Nanobody design against a putative pterin-4-alpha-carbinolamine dehydratase

The site on this target, a putative pterin-4-alpha-carbinolamine dehydratase from Alphaproteobacteria, is a largely nonpolar helical face bordered by strands and loops. A binder has to cover an uneven mix of aromatic rings and small side chains without stranding the polar groups at the edge. All structures and binding effects described here are computed predictions, not experimental results.

Target sequence: MATKLTSEELNDAVGGLDGWTKVDGRDAIEKTFKFADFGAAFAFMTEVAAKADAMDHHPEWFNVYSTVKVTLATHDAGGVTGLDIELAKFMDAAA

Starting nanobody: QVQLQESGGGLVQPGGSLRLSCIASGRIDDDYVMGWFRQVPGKERTFVSGIFWADEKTYYVNSVKGRFTISRDRAKNTVYLQMNSLKPEDTAVYYCAALSLKPTKAYWGQGTQVTVSS

In silico complex, binder last:
Amino acid sequence: MATKLTSEELNDAVGGLDGWTKVDGRDAIEKTFKFADFGAAFAFMTEVAAKADAMDHHPEWFNVYSTVKVTLATHDAGGVTGLDIELAKFMDAAA
Amino acid sequence: QVQLQESGGGLVQPGGSLRLSCIASGRIDDDYVMGWFRQVPGKERTFVSGIFWADEKTYYVNSVKGRFTISRDRAKNTVYLQMNSLKPEDTAVYYCAALSLKPTKAYWGQGTQVTVSS
């Protein structure tokens, strides 16, 4: 079972990420990814889905054309864990 | 759980046509986007075309607009790619993809070879 990050650990982890912010009123992080066109967004989402399956850890996300809005949290832990940070880093690299 | 099977690839002369089919086994819901990617040996898989299952909204990479048409048959659980005016640059392995948005899942076919050569 993944362990929920402390407030200090979360602040440090988010500070080390590019463009991720904490969600107001929820222990979660979020980022909006913007792509040149739908094809780029589709390719990004399919690559992330494969990683998410391998981790058994999936994003909450929303796609409109070339934009993908992502929220990460670990339901079983009630907040953000190292799994969310790992997936966030993967998404940044895949974008 | 979705499994995808492509067919319709082959060898064709420049200017010719092919129609690719991708049959999905399993349930395809309105939360799905289906599409085609292609891969030339030694290069990354790249987007060709996509279609939203619910409303059939379509997208194409610029290099195939006006030549390729994506469509779907809900009753046959099948996506098609009609490829007209084929060029040597279209030579690749074509992969069918299905992406569920809720929950997030991606599925790939095994690929079908398209070769455009005189």
């Amino acid at each position: 079972m993944a362990t929920k990050l402390t407030s200090e650990e979360l602040n440090d982890a988010v500070g080390g990420l590019d463009g991720w912010t904490k969600v107001d009123g929820r222990d979660a992080i979020e980022k909006t990814f913007k792509f040149a066109d739908f094809g780029a967004a589709f390719a990004f989402m399919t690559e992330v889905a494969a990683k998410a399956d391998a981790m058994d850890h999936h994003p909450e996300w929303f796609n409109v054309y070339s934009t993908v809005k992502v929220t990460l949290a670990t339901h079983d832990a009630g907040g953000v864990t190292g799994l969310d940070i790992e997936l966030a880093k993967f998404m940044d690299a895949a974008a | 759980q979705v499994q995808l099977q492509e067919s319709g690839g082959g060898l064709v002369q420049p200017g010719g046509s092919l129609r690719l089919s991708c049959i999905a086994s399993g349930r395809i819901d309105d939360d799905y986007v289906m599409g085609w990617f292609r891969q030339v040996p030694g290069k990354e898989r790249t987007f060709v075309s996509g279609i939203f299952w619910a409303d059939e909204k379509t997208y194409y990479v610029n290099s195939v607009k006006g030549r390729f048409t994506i469509s779907r048959d809900r009753a046959k659980n099948t996506v098609y790619l009609q490829m007209n005016s084929l060029k040597p640059e279209d030579t690749a392995v074509y992969y069918c993809a299905a992406l569920s948005l809720k929950p997030t899942k991606a599925y790939w076919g095994q690929g079908t070879q398209v070769t455009v050569s005189s």

Numbering runs sequentially along each chain and follows no antibody scheme. Mutations are always in the nanobody, and the residues they contact are the target's. Each variant is compared with its parent, the best design so far. At the start, the nanobody's framework residues Phe37, Phe47 and Trp108 cover the target's helix between Phe38 and Thr46, with the CDR loops around them.

The first variant combines Phe52→Leu in CDR2, where the ring lies against the target's Phe38, with Leu99→His in CDR3, where leucine touches Phe42 and Met45. Binding is predicted to come out weaker than for the parent. No reliable pose emerges, but losing a ring and putting a polar group on a greasy patch could each contribute.

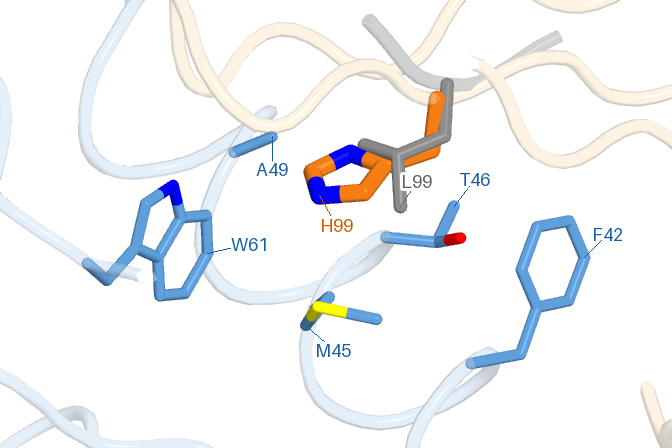
Leu99→His near the target's Phe42 and Met45, with the old side chain gray, the new one orange and target residues blue. The close-ups each come from a single predicted structure, whose polar contacts are dashed; the description keeps to bonds found in a majority of the models.

Thr104→Ala and Ala106→Val both fall in CDR3. The threonine touches Ala49 and Trp61 and hydrogen-bonds to the latter, while the alanine touches Thr46. The predicted change in binding is a large increase, and this variant becomes the parent. Ala104 keeps both neighbors, adds Pro59 and makes a backbone hydrogen bond to His58. Val106 spans Thr46, Ala49 and Ala50. Elsewhere in the binder, Leu101 gains a backbone hydrogen bond to Trp61 and Val33 loses Phe38. The pair probably seats the loop more snugly, though the credit cannot be divided.

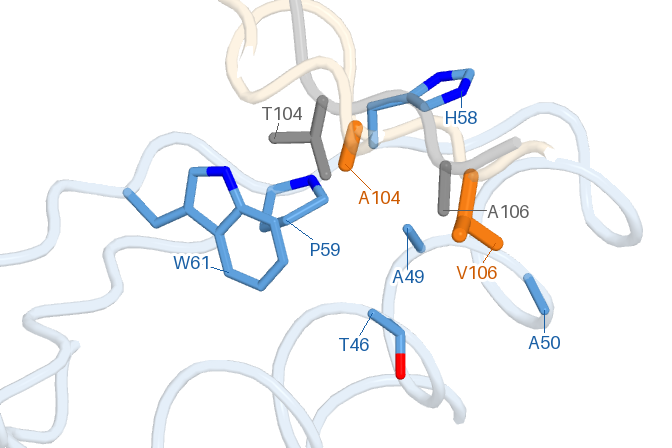
Thr104→Ala and Ala106→Val with the target's Thr46, Ala49, Ala50, His58, Pro59 and Trp61.

Val33→Ile lengthens a CDR1 residue touching Phe42, and Leu101→Ile reshapes a CDR3 residue that touches Met45 and bonds to Trp61 through its backbone. Against the parent, the prediction is about a tie, so neither is kept. Ile33 reaches Phe38, while Ile101 keeps the backbone bond but loses Met45, perhaps an even trade.

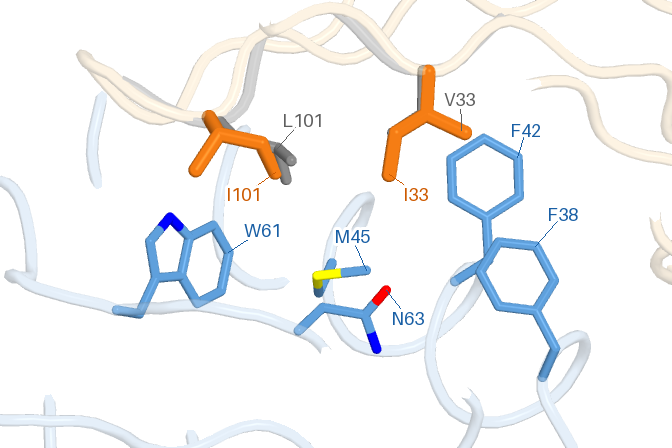
Val33→Ile and Leu101→Ile near the target's Phe38, Phe42, Met45 and Trp61.

Val33→Tyr, Leu99→Tyr and Ala104→His put rings in place of aliphatic residues that touch Phe42, Met45 and the surface around Trp61. Modelled binding comes out far weaker than the parent's. The variant has no dependable pose, and crowding is a plausible cause.

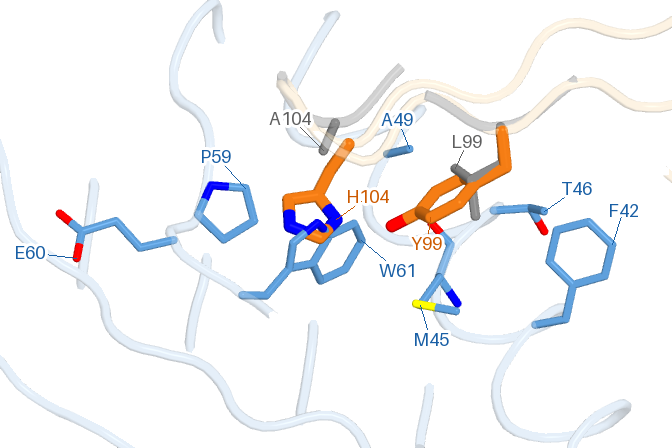
Ala104→His and Leu99→Tyr laid onto the parent's pose, near the target's Phe42, Met45, Pro59 and Trp61.

Tyr59→Phe removes a hydroxyl from the CDR2 ring touching Phe38 and Tyr65. It comes with Pro103→Leu, at a contact with His58, and Val106→Phe, over Thr46, Ala49 and Ala50. Predicted binding falls sharply, and no pose can be trusted. Losing proline may loosen CDR3, and phenylalanine may be too large for valine's place.

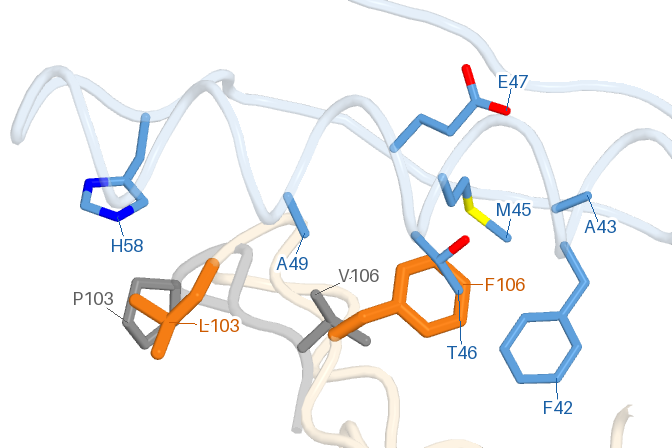
Val106→Phe and Pro103→Leu laid onto the parent's pose, near the target's Thr46, Ala49 and His58.

Phe52→Tyr adds a hydroxyl to the ring beside Phe38, and Ala104→Met lengthens the residue against Ala49, Pro59 and Trp61. The predicted advantage goes to the parent. Tyr52 gains hydrogen bonds to Asn63 and the backbone of Tyr65, and the binder's Lys105 forms a salt bridge with Asp53. However, Met104 reaches Val48 while losing the backbone bond to His58, and Val106 loses Ala50. The longer side chain may displace CDR3 enough to outweigh the gains.

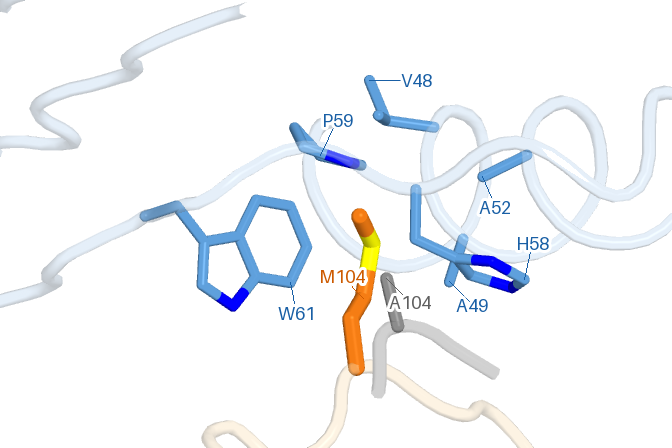
Ala104→Met among the target's Val48, Ala49, His58, Pro59 and Trp61.

Leu99→Phe enlarges the contact with Phe42 and Met45, while Lys105→Arg replaces a residue that only grazes Ala49, Asp53 and His58. Binding is computed to be much weaker than the parent's. With no credible pose the cause is uncertain, although a rigid ring may not fit where leucine does.

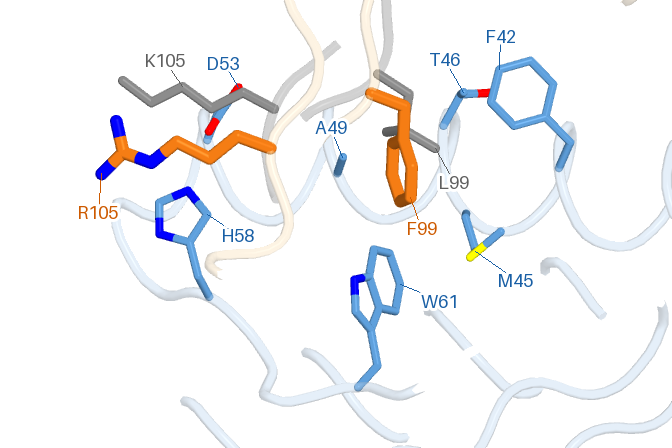
Leu99→Phe and Lys105→Arg laid onto the parent's pose, near the target's Phe42, Met45 and Asp53.

Phe52→Tyr, beside Phe38, is now paired with Thr58→Ala, at a CDR2 position with no lasting target contact. The expected change in binding is an increase, making this the new parent. Tyr52 keeps Phe38 and again bonds to Asn63 and the Tyr65 backbone. The binder's Val33 regains Phe38, though Ala104 loses its bond to His58. Since Ala58 also makes no steady contact, the hydroxyl is the likelier source of the gain, which would point to Met104 as the earlier liability.

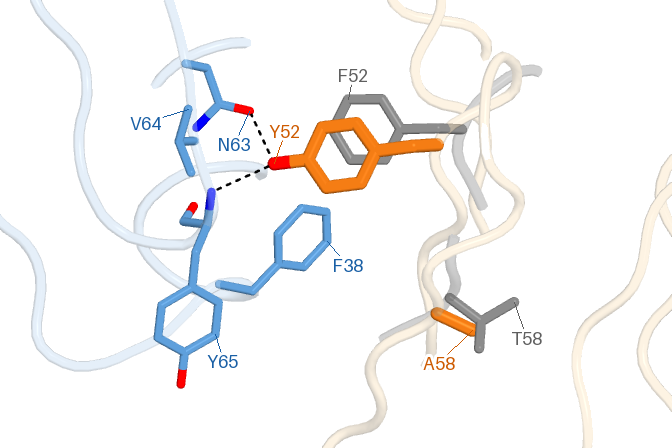
Phe52→Tyr and Thr58→Ala near the target's Phe38, Asn63 and Tyr65.

Val33→Ile, at a contact with Phe38 and Phe42, comes with Ser100→Arg and Lys102→Ser, at CDR3 positions lacking steady contacts. The predicted advantage goes to the variant, which becomes the parent. Ile33 touches only Phe42, and neither new CDR3 side chain engages the target. Ala104 recovers its bond to His58, while Leu101 loses Met45. These contacts do not clearly explain the gain.

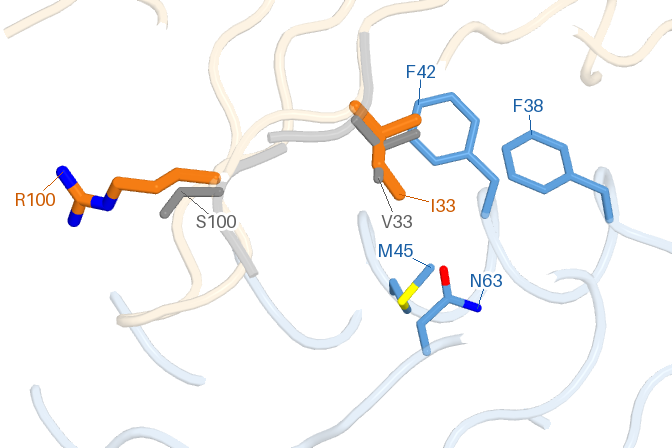
Val33→Ile and Ser100→Arg with the target's Phe38, Phe42 and Met45.

Ile33→Met changes the residue on Phe42, and Val106→Tyr the one across Thr46, Ala49 and Ala50. Predicted binding comes out far weaker than the parent's. Met33 extends to Phe38 and Met45, but Tyr106 loses Thr46 and the binder's Lys105 no longer packs against Asp53. The large ring probably sits poorly on the helix.

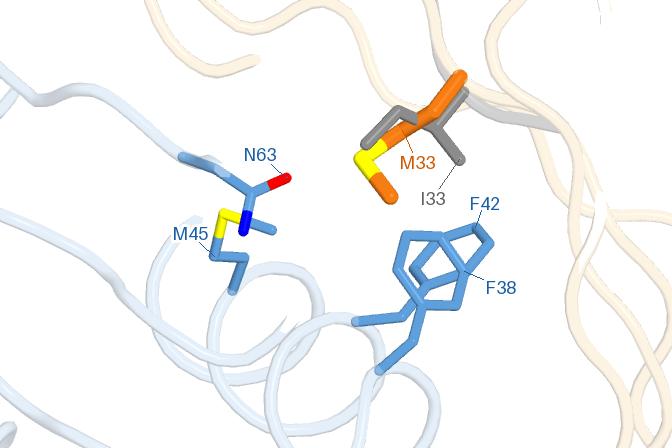
Ile33→Met near the target's Phe38, Phe42 and Met45.

Tyr59→Met replaces the ring touching Phe38 and Tyr65, and Ala104→His the small residue near Trp61 whose backbone bonds to His58. Computed binding drops steeply. Met59 loses Tyr65. His104 touches His58 but lacks the backbone bond, and the binder's Pro103 loses its own contact with His58. Both ends of the interface appear to suffer.

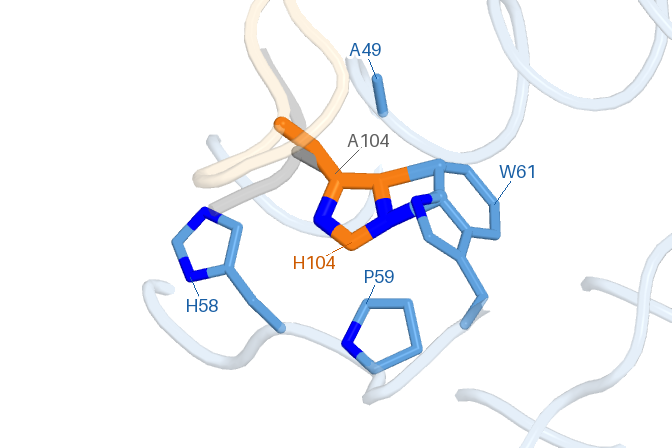
Ala104→His with the target's Ala49, His58, Pro59 and Trp61.

Tyr59→Ile and Leu99→Tyr alter the contacts around Phe38 and Phe42, while Lys105→His replaces a lysine that in this parent forms a salt bridge with Asp53. The parent holds a wide predicted advantage. No convincing pose is found, but mostly neutral histidine would be a poor substitute opposite a carboxylate, and either other mutation could disturb packing.

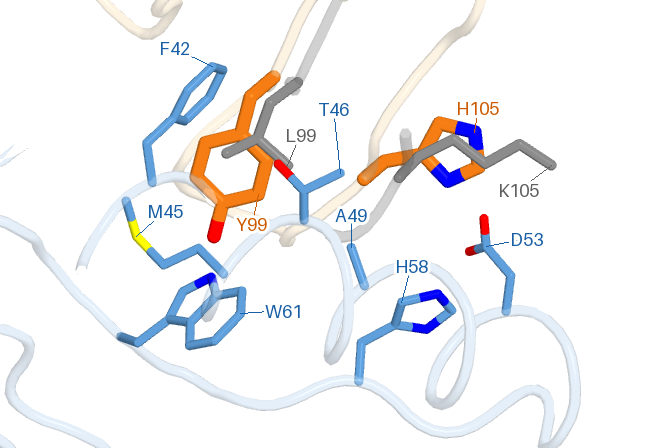
Leu99→Tyr and Lys105→His laid onto the parent's pose, near the target's Phe42, Met45 and Asp53.

Ala104→Phe and Val106→Gln enlarge the compact residues that share Ala49 and reach toward Trp61 and Thr46, respectively. Modelled binding comes out much weaker. Phe104 gains Met45 but loses Pro59 and the bond to His58, and Gln106 retains only Ala49. The binder also loses Leu101's bond to Trp61, Pro103's contact with His58 and Lys105's packing on Asp53, suggesting that CDR3 is pushed out of place.

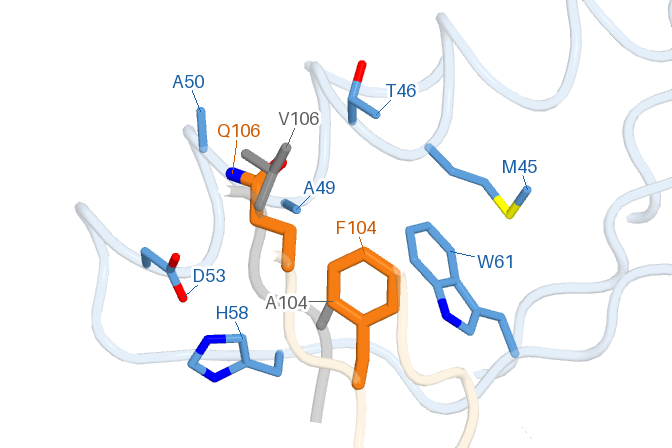
Ala104→Phe and Val106→Gln near the target's Met45, Thr46, Ala49 and Trp61.

Tyr32→Phe alters a CDR1 residue without steady contacts, and Ala104→Pro the residue against Ala49, Pro59 and Trp61. Predicted binding is essentially unchanged, and the parent stays. Phe32 remains unengaged. Pro104 keeps alanine's neighbors and packs against His58 instead of bonding to it, so compactness may matter more here than that hydrogen bond.

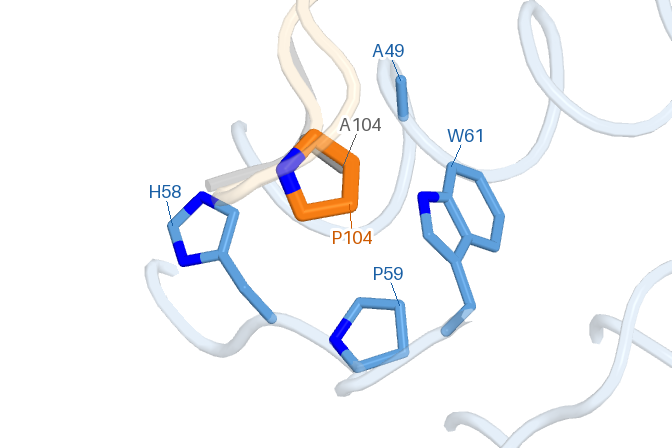
Ala104→Pro with the target's Ala49, His58, Pro59 and Trp61.

Ile33→Trp changes the contact with Phe42, while Tyr52→Leu and Tyr59→Arg replace the tyrosines that engage Phe38 and Tyr65 and, from position 52, Asn63. The prediction strongly favors the parent. Trp33 adds Phe38, but Leu52 has no steady contact and Arg59 loses Tyr65. Giving up CDR2's hold on this edge is a likely cost.

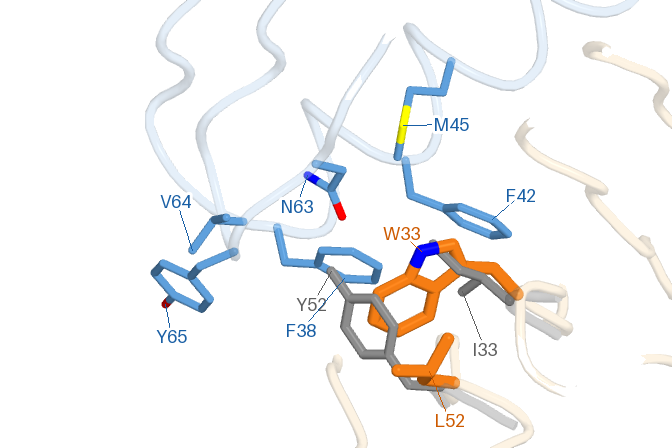
Ile33→Trp and Tyr52→Leu near the target's Phe38, Phe42, Asn63 and Tyr65.

Tyr59→Leu replaces the ring on Phe38 and Tyr65, and Leu99→Met the branched residue on Phe42 and Met45. Binding is expected to be far weaker than the parent's. Leu59 loses Tyr65, although the binder's Tyr52 now packs there, and Met99 spreads to Thr46, Ala49 and Trp61. Broader contact does not rescue the variant, perhaps because of the missing ring or methionine's flexibility.

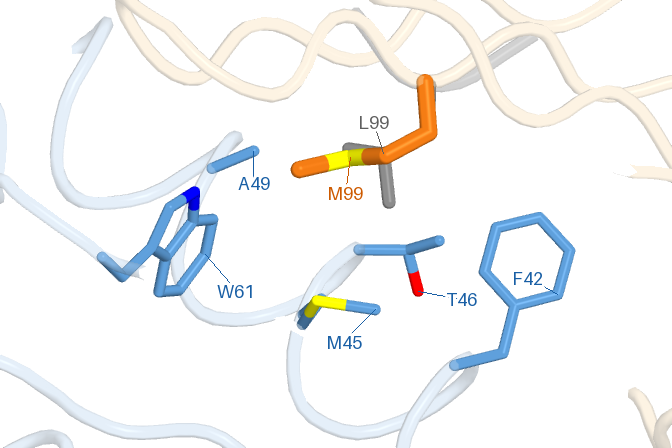
Leu99→Met among the target's Phe42, Met45, Thr46, Ala49 and Trp61.

Tyr52→Trp replaces the residue bonded to Asn63 and Tyr65, Leu99→Asp the one on Phe42 and Met45, and Pro103→Phe the one on His58. The predicted change is a large decrease, with no reliable pose. Burying a charge against a nonpolar patch is probably costly, and tryptophan lacks the bonding hydroxyl.

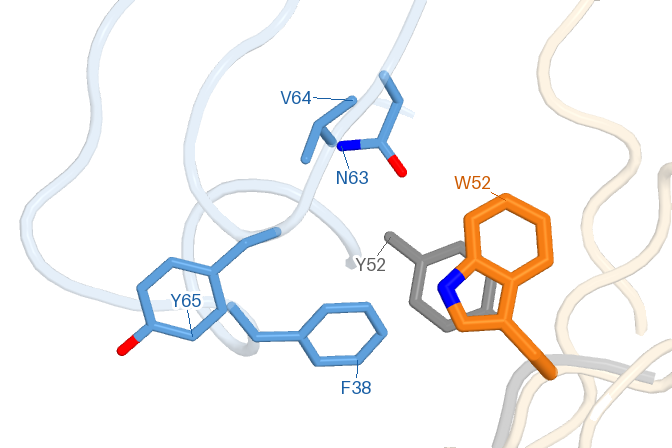
Tyr52→Trp laid onto the parent's pose, near the target's Phe38, Asn63 and Tyr65.

The best design overall carries Val33→Ile, Phe52→Tyr, Thr58→Ala, Ser100→Arg, Lys102→Ser, Thr104→Ala and Ala106→Val. It has a confidently modelled interface and is predicted to bind far better than the starting nanobody.

Final nanobody: QVQLQESGGGLVQPGGSLRLSCIASGRIDDDYIMGWFRQVPGKERTFVSGIYWADEKAYYVNSVKGRFTISRDRAKNTVYLQMNSLKPEDTAVYYCAALRLSPAKVYWGQGTQVTVSS

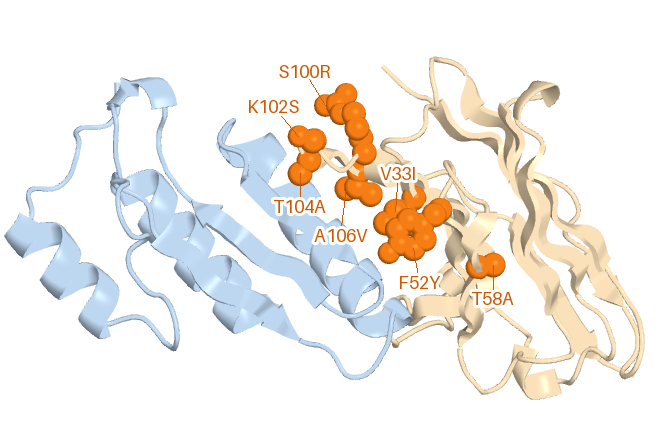
The final complex, with the target pale blue, the binder pale orange and side chains that differ from the start as orange spheres.

The predictions favor covering the target's Phe38, Phe42 and Met45 with moderate aliphatic residues, Ile33 and Leu99, alongside the framework's Phe37 and Phe47, with Trp108 on Thr46. In CDR2 they favor tyrosine at 52, to bond with Asn63 and the Tyr65 backbone, and at 59, to pack against Phe38 and Tyr65. CDR3 fares best when compact, with alanine or proline at 104 beside the target's Trp61 and valine at 106 over Thr46, Ala49 and Ala50. That arrangement accommodates Leu101's backbone bond to Trp61, Pro103 on His58 and Lys105 opposite Asp53. The predictions argue against bulky residues at 104 or 106 and against replacing Tyr59, Leu99, Pro103 or Lys105, with the caution that each such mutation appears only in combination with others.